The target was a bacterial molybdopterin-guanine dinucleotide biosynthesis protein A like protein.

Target sequence: MLKDITSVQPLENYQLHLKFEDNQEGVVDISQLIEFTGIFAPLQDLTYFNQVKLNPEWGTIYWENGADLDPDVLYCIVTNQIISTYEKASFR

Starting nanobody, numbered sequentially along the chain: EVQLVESGGGLVQPGGSLRLSCAASGYTFGIYIMGWYRQAPGKGREFVAAILYSGTAGYADSVKGRFTISRDNSKNTVYLQMNSLRAEDTAVYYCAAISVSYSISDYWGQGTQVTVSS

The structures were computed rather than measured, so every effect on binding is a prediction.

The first variant made two edits in the binder's CDR3 loop, Ser101Arg and Tyr102Phe. Ser101 had hydrogen-bonded to target Asp68, while Tyr102 lay against target Thr60 and Asp70. The pair was predicted to be harmless but no improvement, so the starting design remained the parent. Arg101 formed a salt bridge with Asp68 and Phe102 kept a backbone bond to it, suggesting that this acidic patch accepted several kinds of partner.

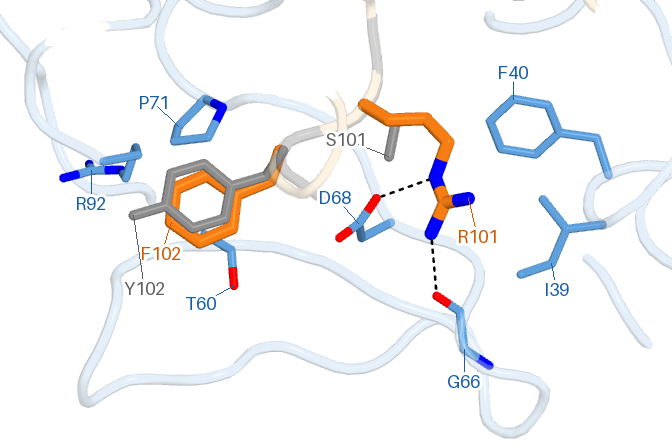
Tyr102Phe and Ser101Arg near target Phe40, Thr60 and Asp68, with old side chains in gray, new ones in orange and target residues in blue. Here and below, any dashes link polar atoms that lie close in one sampled model; the text follows the consensus of the predictions, so the two can differ.

Tyr102Lys and Ser103Arg replaced neighboring residues that both hydrogen-bonded to target Asp68. Predicted binding hardly moved, and the parent stayed. Lys102 kept the backbone bond, but Arg103 only rested against Asp68, so lost hydrogen bonding may have offset any benefit from positive charge.

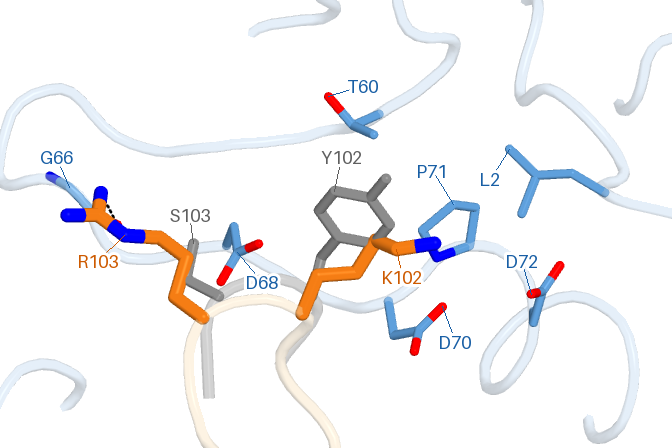
Tyr102Lys and Ser103Arg beside target Asp68, Asp70 and Pro71.

Val100Gln and Asp106Trp came next, also in CDR3. Val100 had nestled against target Ile34 and Leu69, its backbone bonded to that of target Asp70, while Asp106 had no stable partner. The variant was predicted to be very harmful and was dropped. It could not be placed reliably on the target, although a polar glutamine would plausibly suit that greasy site poorly.

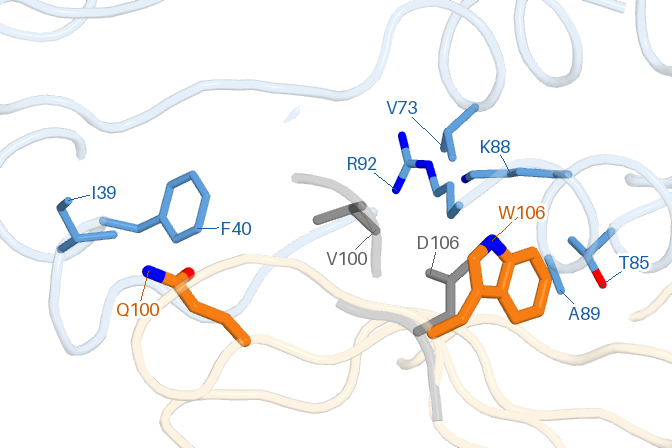
Val100Gln and Asp106Trp laid onto the parent's pose, near target Phe40, Val73 and Lys88.

Another variant combined Ser54Asn in CDR2 with Ile98His, Ser99Gly and Val100Pro in CDR3. On the target, Ser54 had touched Gln32, Ile98 had met Thr85, Ser99 had grazed Asp70 and Val73, and Val100 had lain against Ile34 and Leu69. Together the edits were predicted to be harmless, with no gain, and none was kept. The binder shifted, bringing Asn54 to target Asn80 and His98 to target Tyr86, while Pro100 retained the backbone bond to Asp70. These new contacts perhaps balanced those lost at target Ile34, Glu35 and Phe40.

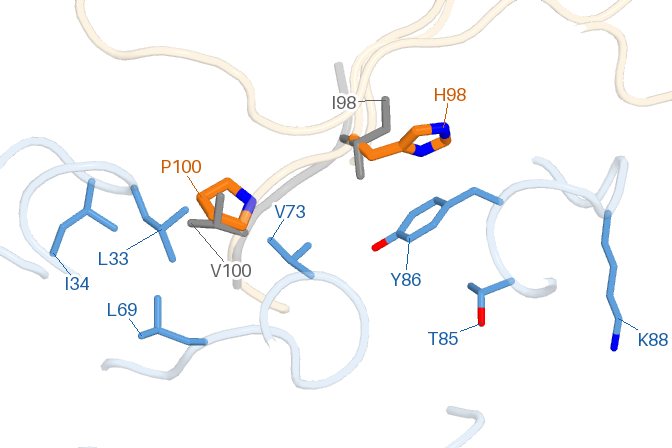
Val100Pro and Ile98His among target Ile34, Leu69, Thr85 and Tyr86.

Ser54Gly and Tyr102Arg changed the serine beside target Gln32 and the tyrosine against target Thr60 and Asp70. This pair was predicted to be helpful, and the variant became the parent. Gly54 held the backbone bond to Gln32, Arg102 lay along target Asp70 and Pro71, and binder Ile33 gained contact with target Leu33. Glycine may have eased the fit while arginine suited its acidic surroundings, but neither edit was tested alone.

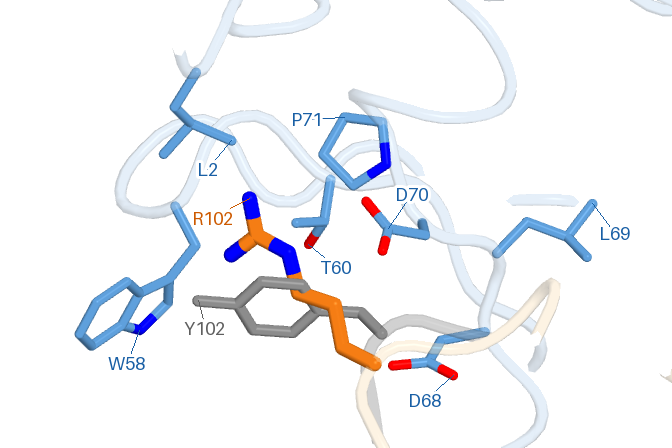
Tyr102Arg near target Thr60, Asp68, Asp70 and Pro71.

Gly30Ser in CDR1 and Tyr53Phe in CDR2 arrived with Ser101Gly and Asp106Ser. Gly30 had shared a backbone bond with target Glu35, Tyr53 had covered target Ile34 and Glu35, Ser101 had bonded to target Asp68, and Asp106 had brushed target Lys88. Predicted to be strongly harmful, the set was discarded. Ser30 and Phe53 preserved their predecessors' contacts, and Ser106 met target Phe91. However, Gly101 lost the Asp68 bond and binder Val100 left target Phe40 and Leu69, which points to a loosened CDR3.

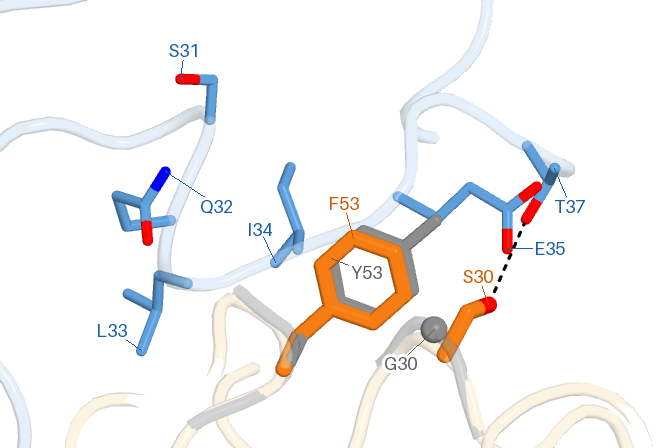
Tyr53Phe and Gly30Ser beside target Ile34 and Glu35.

The next variant carried Thr28Ser in CDR1, along with Tyr53Lys, Ile98Asn and Ser99Tyr. Thr28 and Ser99 had only skimmed the target, whereas Tyr53 leaned on its Ile34 and Glu35, and Ile98 on its Ile83. The predicted effect was very harmful, and the parent stood. No dependable pose emerged to explain it, though removing large hydrophobic surfaces may have contributed.

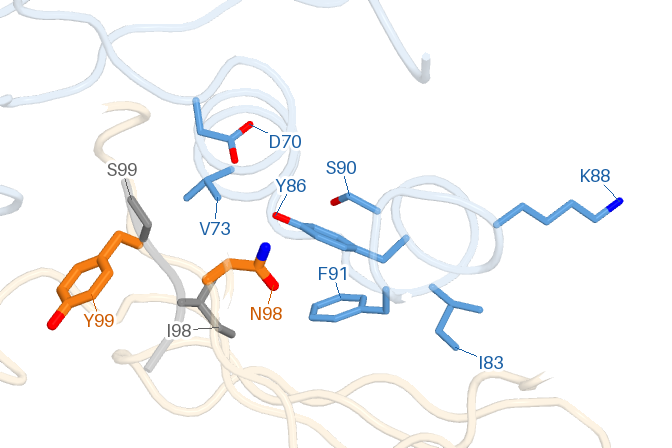
Ile98Asn and Ser99Tyr with target Val73, Ile83 and Tyr86.

Gly54Ala and Ser99Thr each added a methyl group, one at the backbone bond to target Gln32 and the other at a faint contact with target Val73. These small edits were predicted to be severely harmful and were rejected. Ala54 kept its bond and pressed on Gln32, while Thr99 remained marginal. Elsewhere, binder Val100 lost target Phe40 and binder Arg102 came close to target Arg92, so poorer packing and charge repulsion were possible causes.

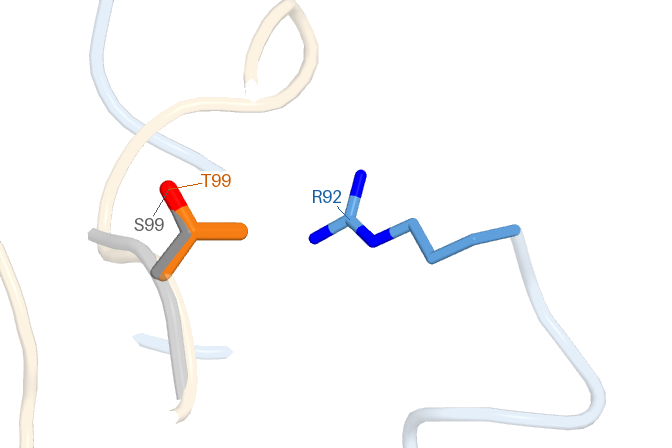
Ser99Thr and target Arg92.

Ile31Thr in CDR1 and Leu52Ile in CDR2 altered residues that touched target Phe40 and Ile77, respectively. The combination was predicted to be helpful, and both edits passed into the new parent. Thr31 still met Phe40, Ile52 now lay against target Gln32 and Leu33, and binder Tyr53 gained a backbone bond to Leu33. CDR2 seemed better seated, though the credit could not be divided between the edits.

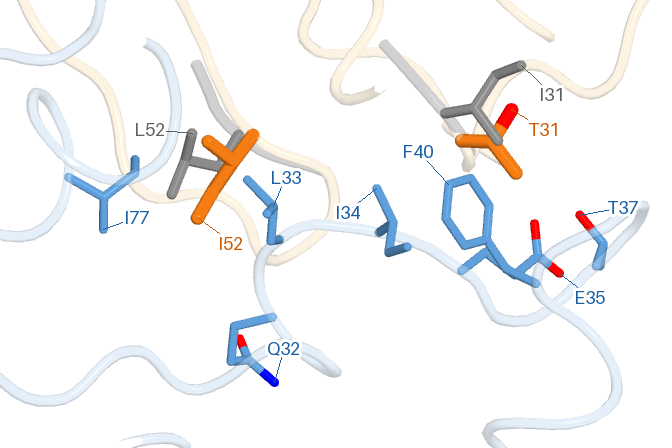
Leu52Ile and Ile31Thr among target Gln32, Leu33, Phe40 and Ile77.

Ser99Ala and Ser105Pro replaced CDR3 serines with only glancing contacts, the former with target Val73 and Lys88, the latter with target Ser90. They were predicted to be harmless but brought no advantage, and were left behind. Ala99 stayed peripheral and Pro105 had no lasting contact, probably leaving little to gain or lose.

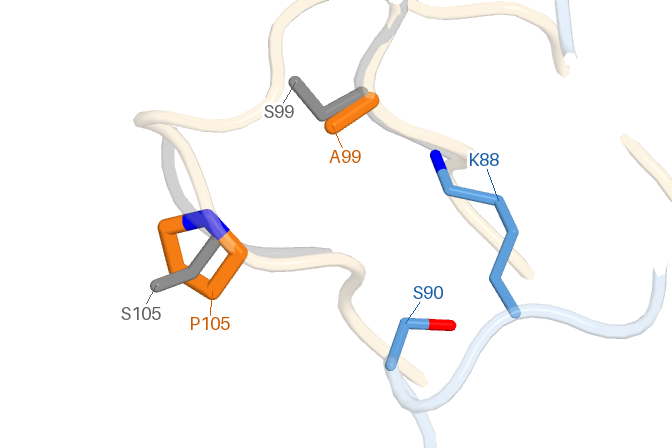
Ser99Ala and Ser105Pro near target Lys88 and Ser90.

Ser99Ala was then paired with Ser103Arg, which replaced a serine hydrogen-bonded to target Asp68. Again the prediction was neutral, and the parent was unchanged. Ala99 grazed target Val73, while Arg103 rested on Asp68 and bonded to the backbone of target Gly66, apparently an even trade.

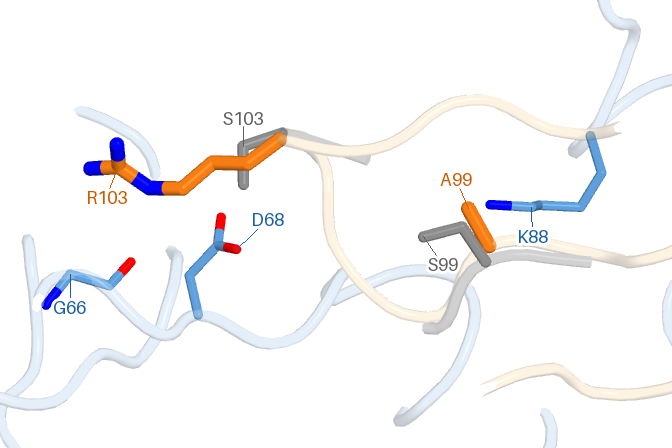
Ser103Arg and Ser99Ala with target Gly66, Asp68 and Lys88.

Gly30Ser and Arg102Leu changed the glycine bonded to target Glu35 and the arginine lying across target Thr60, Asp70 and Pro71. This variant was predicted to be harmful and was set aside. Ser30 added a hydrogen bond to Glu35 and Leu102 kept the arginine's contacts. The cost may have lain elsewhere, since binder Tyr53 lost its backbone bond to target Leu33 and binder Val100 lost target Phe40.

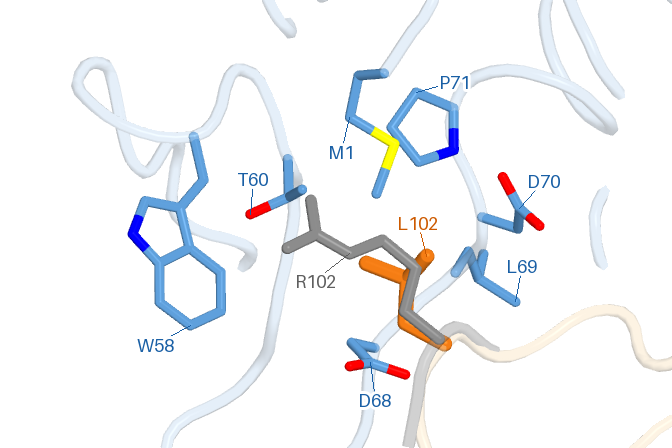
Arg102Leu beside target Thr60, Asp70 and Pro71.

Thr31Val and Asp106Tyr replaced the threonine on target Phe40 and an aspartate that, in this parent, formed a salt bridge with target Lys88. The prediction was harmful, so neither was kept. Val31 still touched Phe40, but Tyr106 lay on target Ala89. Losing the salt bridge, along with backbone bonds to target Leu33 and Asp68, likely outweighed the new packing.

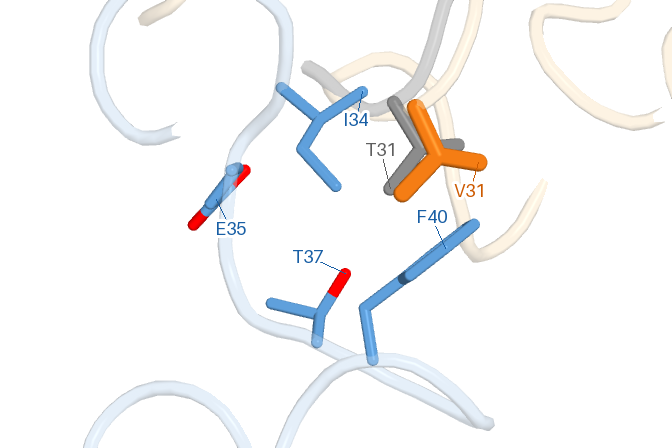
Thr31Val near target Ile34, Thr37 and Phe40.

Asp106Tyr appeared again with Ala50Gln in CDR2, where alanine had only brushed target Ile82. This pair was also predicted to be harmful and was dropped. Gln50 packed against target Ile82 and Ile83 and bonded to the latter's backbone, but the binder shifted. The Lys88 salt bridge disappeared, as did the bonds from binder Tyr53 to target Leu33 and binder Ser101 to target Asp68, probably too high a price.

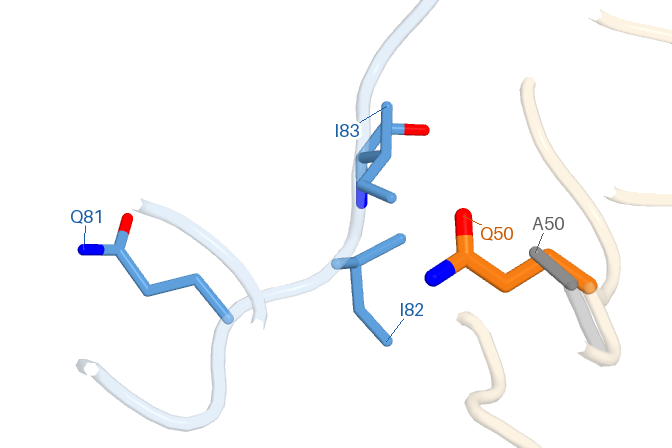
Ala50Gln beside target Gln81, Ile82 and Ile83.

Ile33Leu in CDR1 and Gly54Thr edited the binder's contacts with target Leu33 and Gln32, respectively. A very harmful predicted effect ruled the variant out. The new leucine found no steady partner, and although Thr54 bonded to Gln32, binder Ile52 lost its packing and binder Tyr53 its backbone bond. Either altered shape could have unseated CDR2.

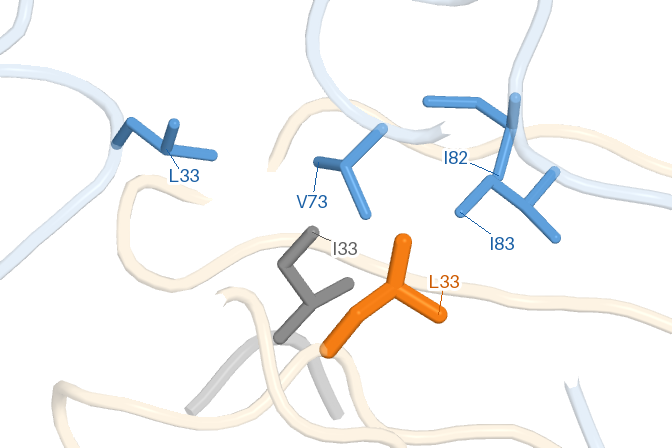
Binder edit Ile33Leu among target Leu33, Val73 and Ile83.

Thr31Met, Gly54Ser, Val100Leu and Ser101Asn were tried together. On the target, Thr31 had touched Phe40, Gly54 had bonded to Gln32, Val100 had sat among Leu33, Ile34, Phe40 and Leu69, and Ser101 had bonded to Asp68. The set was predicted to be highly harmful and went no further. Met31 kept Phe40 and Ser54 added bonds to Gln32, but Leu100 packed only against Leu33, and Asn101 lost the Asp68 bond. Leucine may have fitted the hydrophobic patch less well than compact valine.

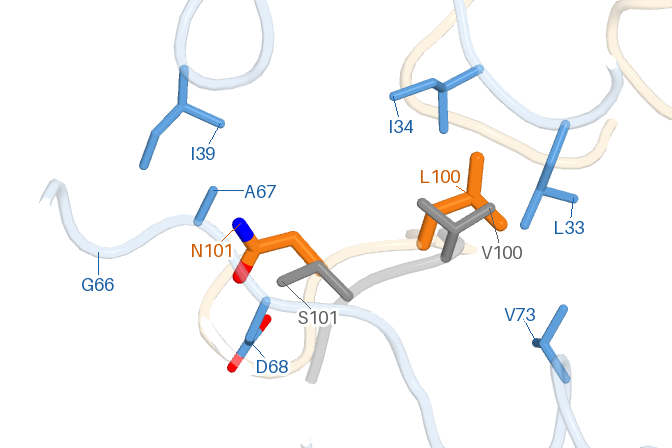
Val100Leu and Ser101Asn near target Leu33, Ile34 and Asp68.

Another variant joined Thr31Val, Ala50Ser, Tyr53Lys and Asp106Thr. Thr31 had met target Phe40, Ala50 had grazed target Ile82, Tyr53 had lain along target Leu33 to Glu35, and Asp106 had paired with target Lys88. These edits were predicted to be very harmful, leaving the parent in place. Val31 kept its contact, Lys53 made its backbone bond to target Gln32 instead of Leu33, and Ser50 and Thr106 had no stable partners. A rearranged CDR2 and the missing salt bridge were plausible causes.

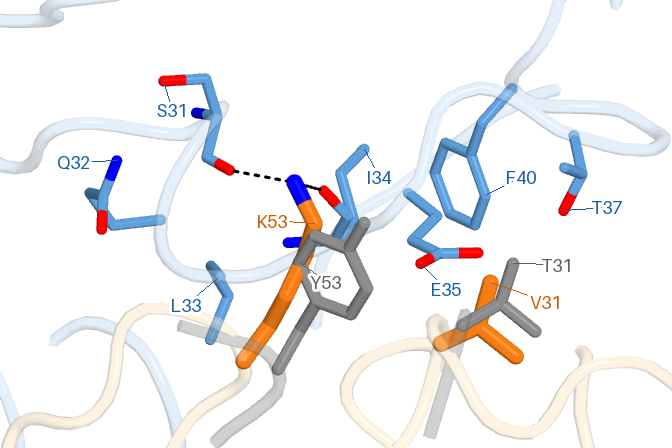
Tyr53Lys and Thr31Val with target Gln32, Ile34, Glu35 and Phe40.

Thr28Gln and the CDR3 edit Ile104Met were combined with Ser99Ala and Ser103Arg. Thr28 had lightly touched target Thr37, Ile104 target Ile39, and Ser99 target Val73 and Lys88, while Ser103 had bonded to target Asp68. The variant was predicted to be helpful, and all four edits were kept. Met104 reached target Phe40, Ala99 made a backbone bond to Lys88, Arg103 bonded to target Gly66, and Gln28 stayed peripheral. Because Ser99Ala and Ser103Arg had been neutral as a pair, methionine's hydrophobic contact was an appealing explanation, though no variant isolated it.

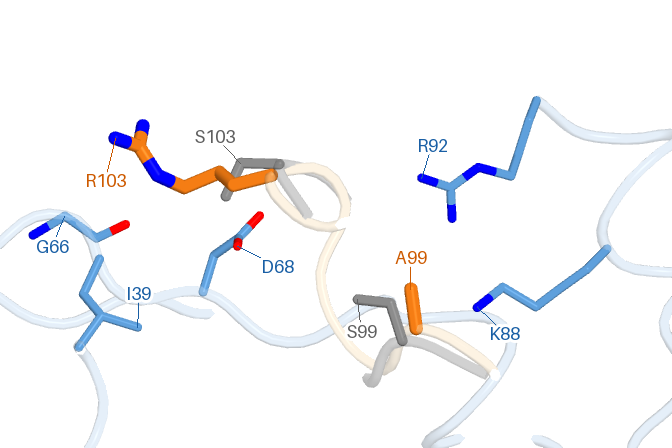
Ser103Arg and Ser99Ala near target Ile39, Gly66, Asp68 and Lys88.

That variant was the best overall and was predicted to bind far better than the starting nanobody. It carried Thr28Gln, Ile31Thr, Leu52Ile, Ser54Gly, Ser99Ala, Tyr102Arg, Ser103Arg and Ile104Met.

Final sequence: EVQLVESGGGLVQPGGSLRLSCAASGYQFGTYIMGWYRQAPGKGREFVAAIIYGGTAGYADSVKGRFTISRDNSKNTVYLQMNSLRAEDTAVYYCAAIAVSRRMSDYWGQGTQVTVSS

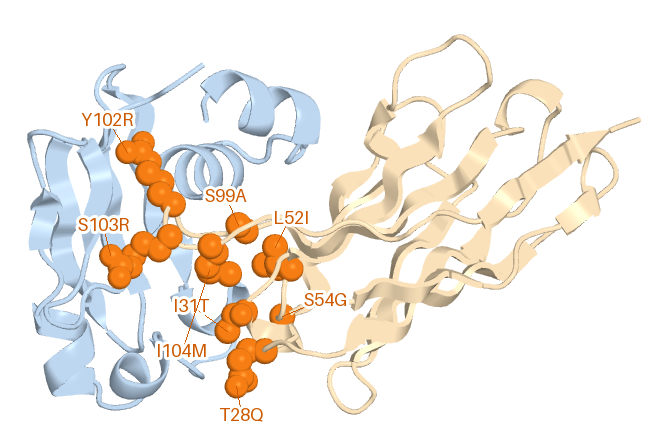
The final complex, with the target in pale blue, the binder in pale orange and side chains that differ from the start as orange spheres.

The predictions favored a binder that covered the target's hydrophobic Leu33, Ile34, Phe40 and Leu69. Compact Val100 sat at the center, supported by Thr31 and the hydrophobic Ile33, Ile52 and Met104. Binder Gly30, aromatic Tyr53 and Gly54 made backbone bonds along the target's Gln32 to Glu35 stretch. The binder's framework added aromatic contacts, with Phe47 on target Ile82 and Ile83, and Tyr37 and Trp108 on target Thr85.

Around the target's acidic Asp68 and Asp70, the predictions favored a side chain at binder position 101 that could bond to Asp68, such as serine, and accommodated arginine at 102 and 103. They also favored a small residue at 99 and an aspartate at 106, opposite target Lys88.

The predictions argued against replacing binder Gly30, Tyr53 or Asp106, restoring a side chain at 54, enlarging 99, or putting glutamine or leucine at 100, although each of these came with other edits. Extra local contacts tended not to pay when Val100's packing or the CDR2 backbone bonds were lost in exchange.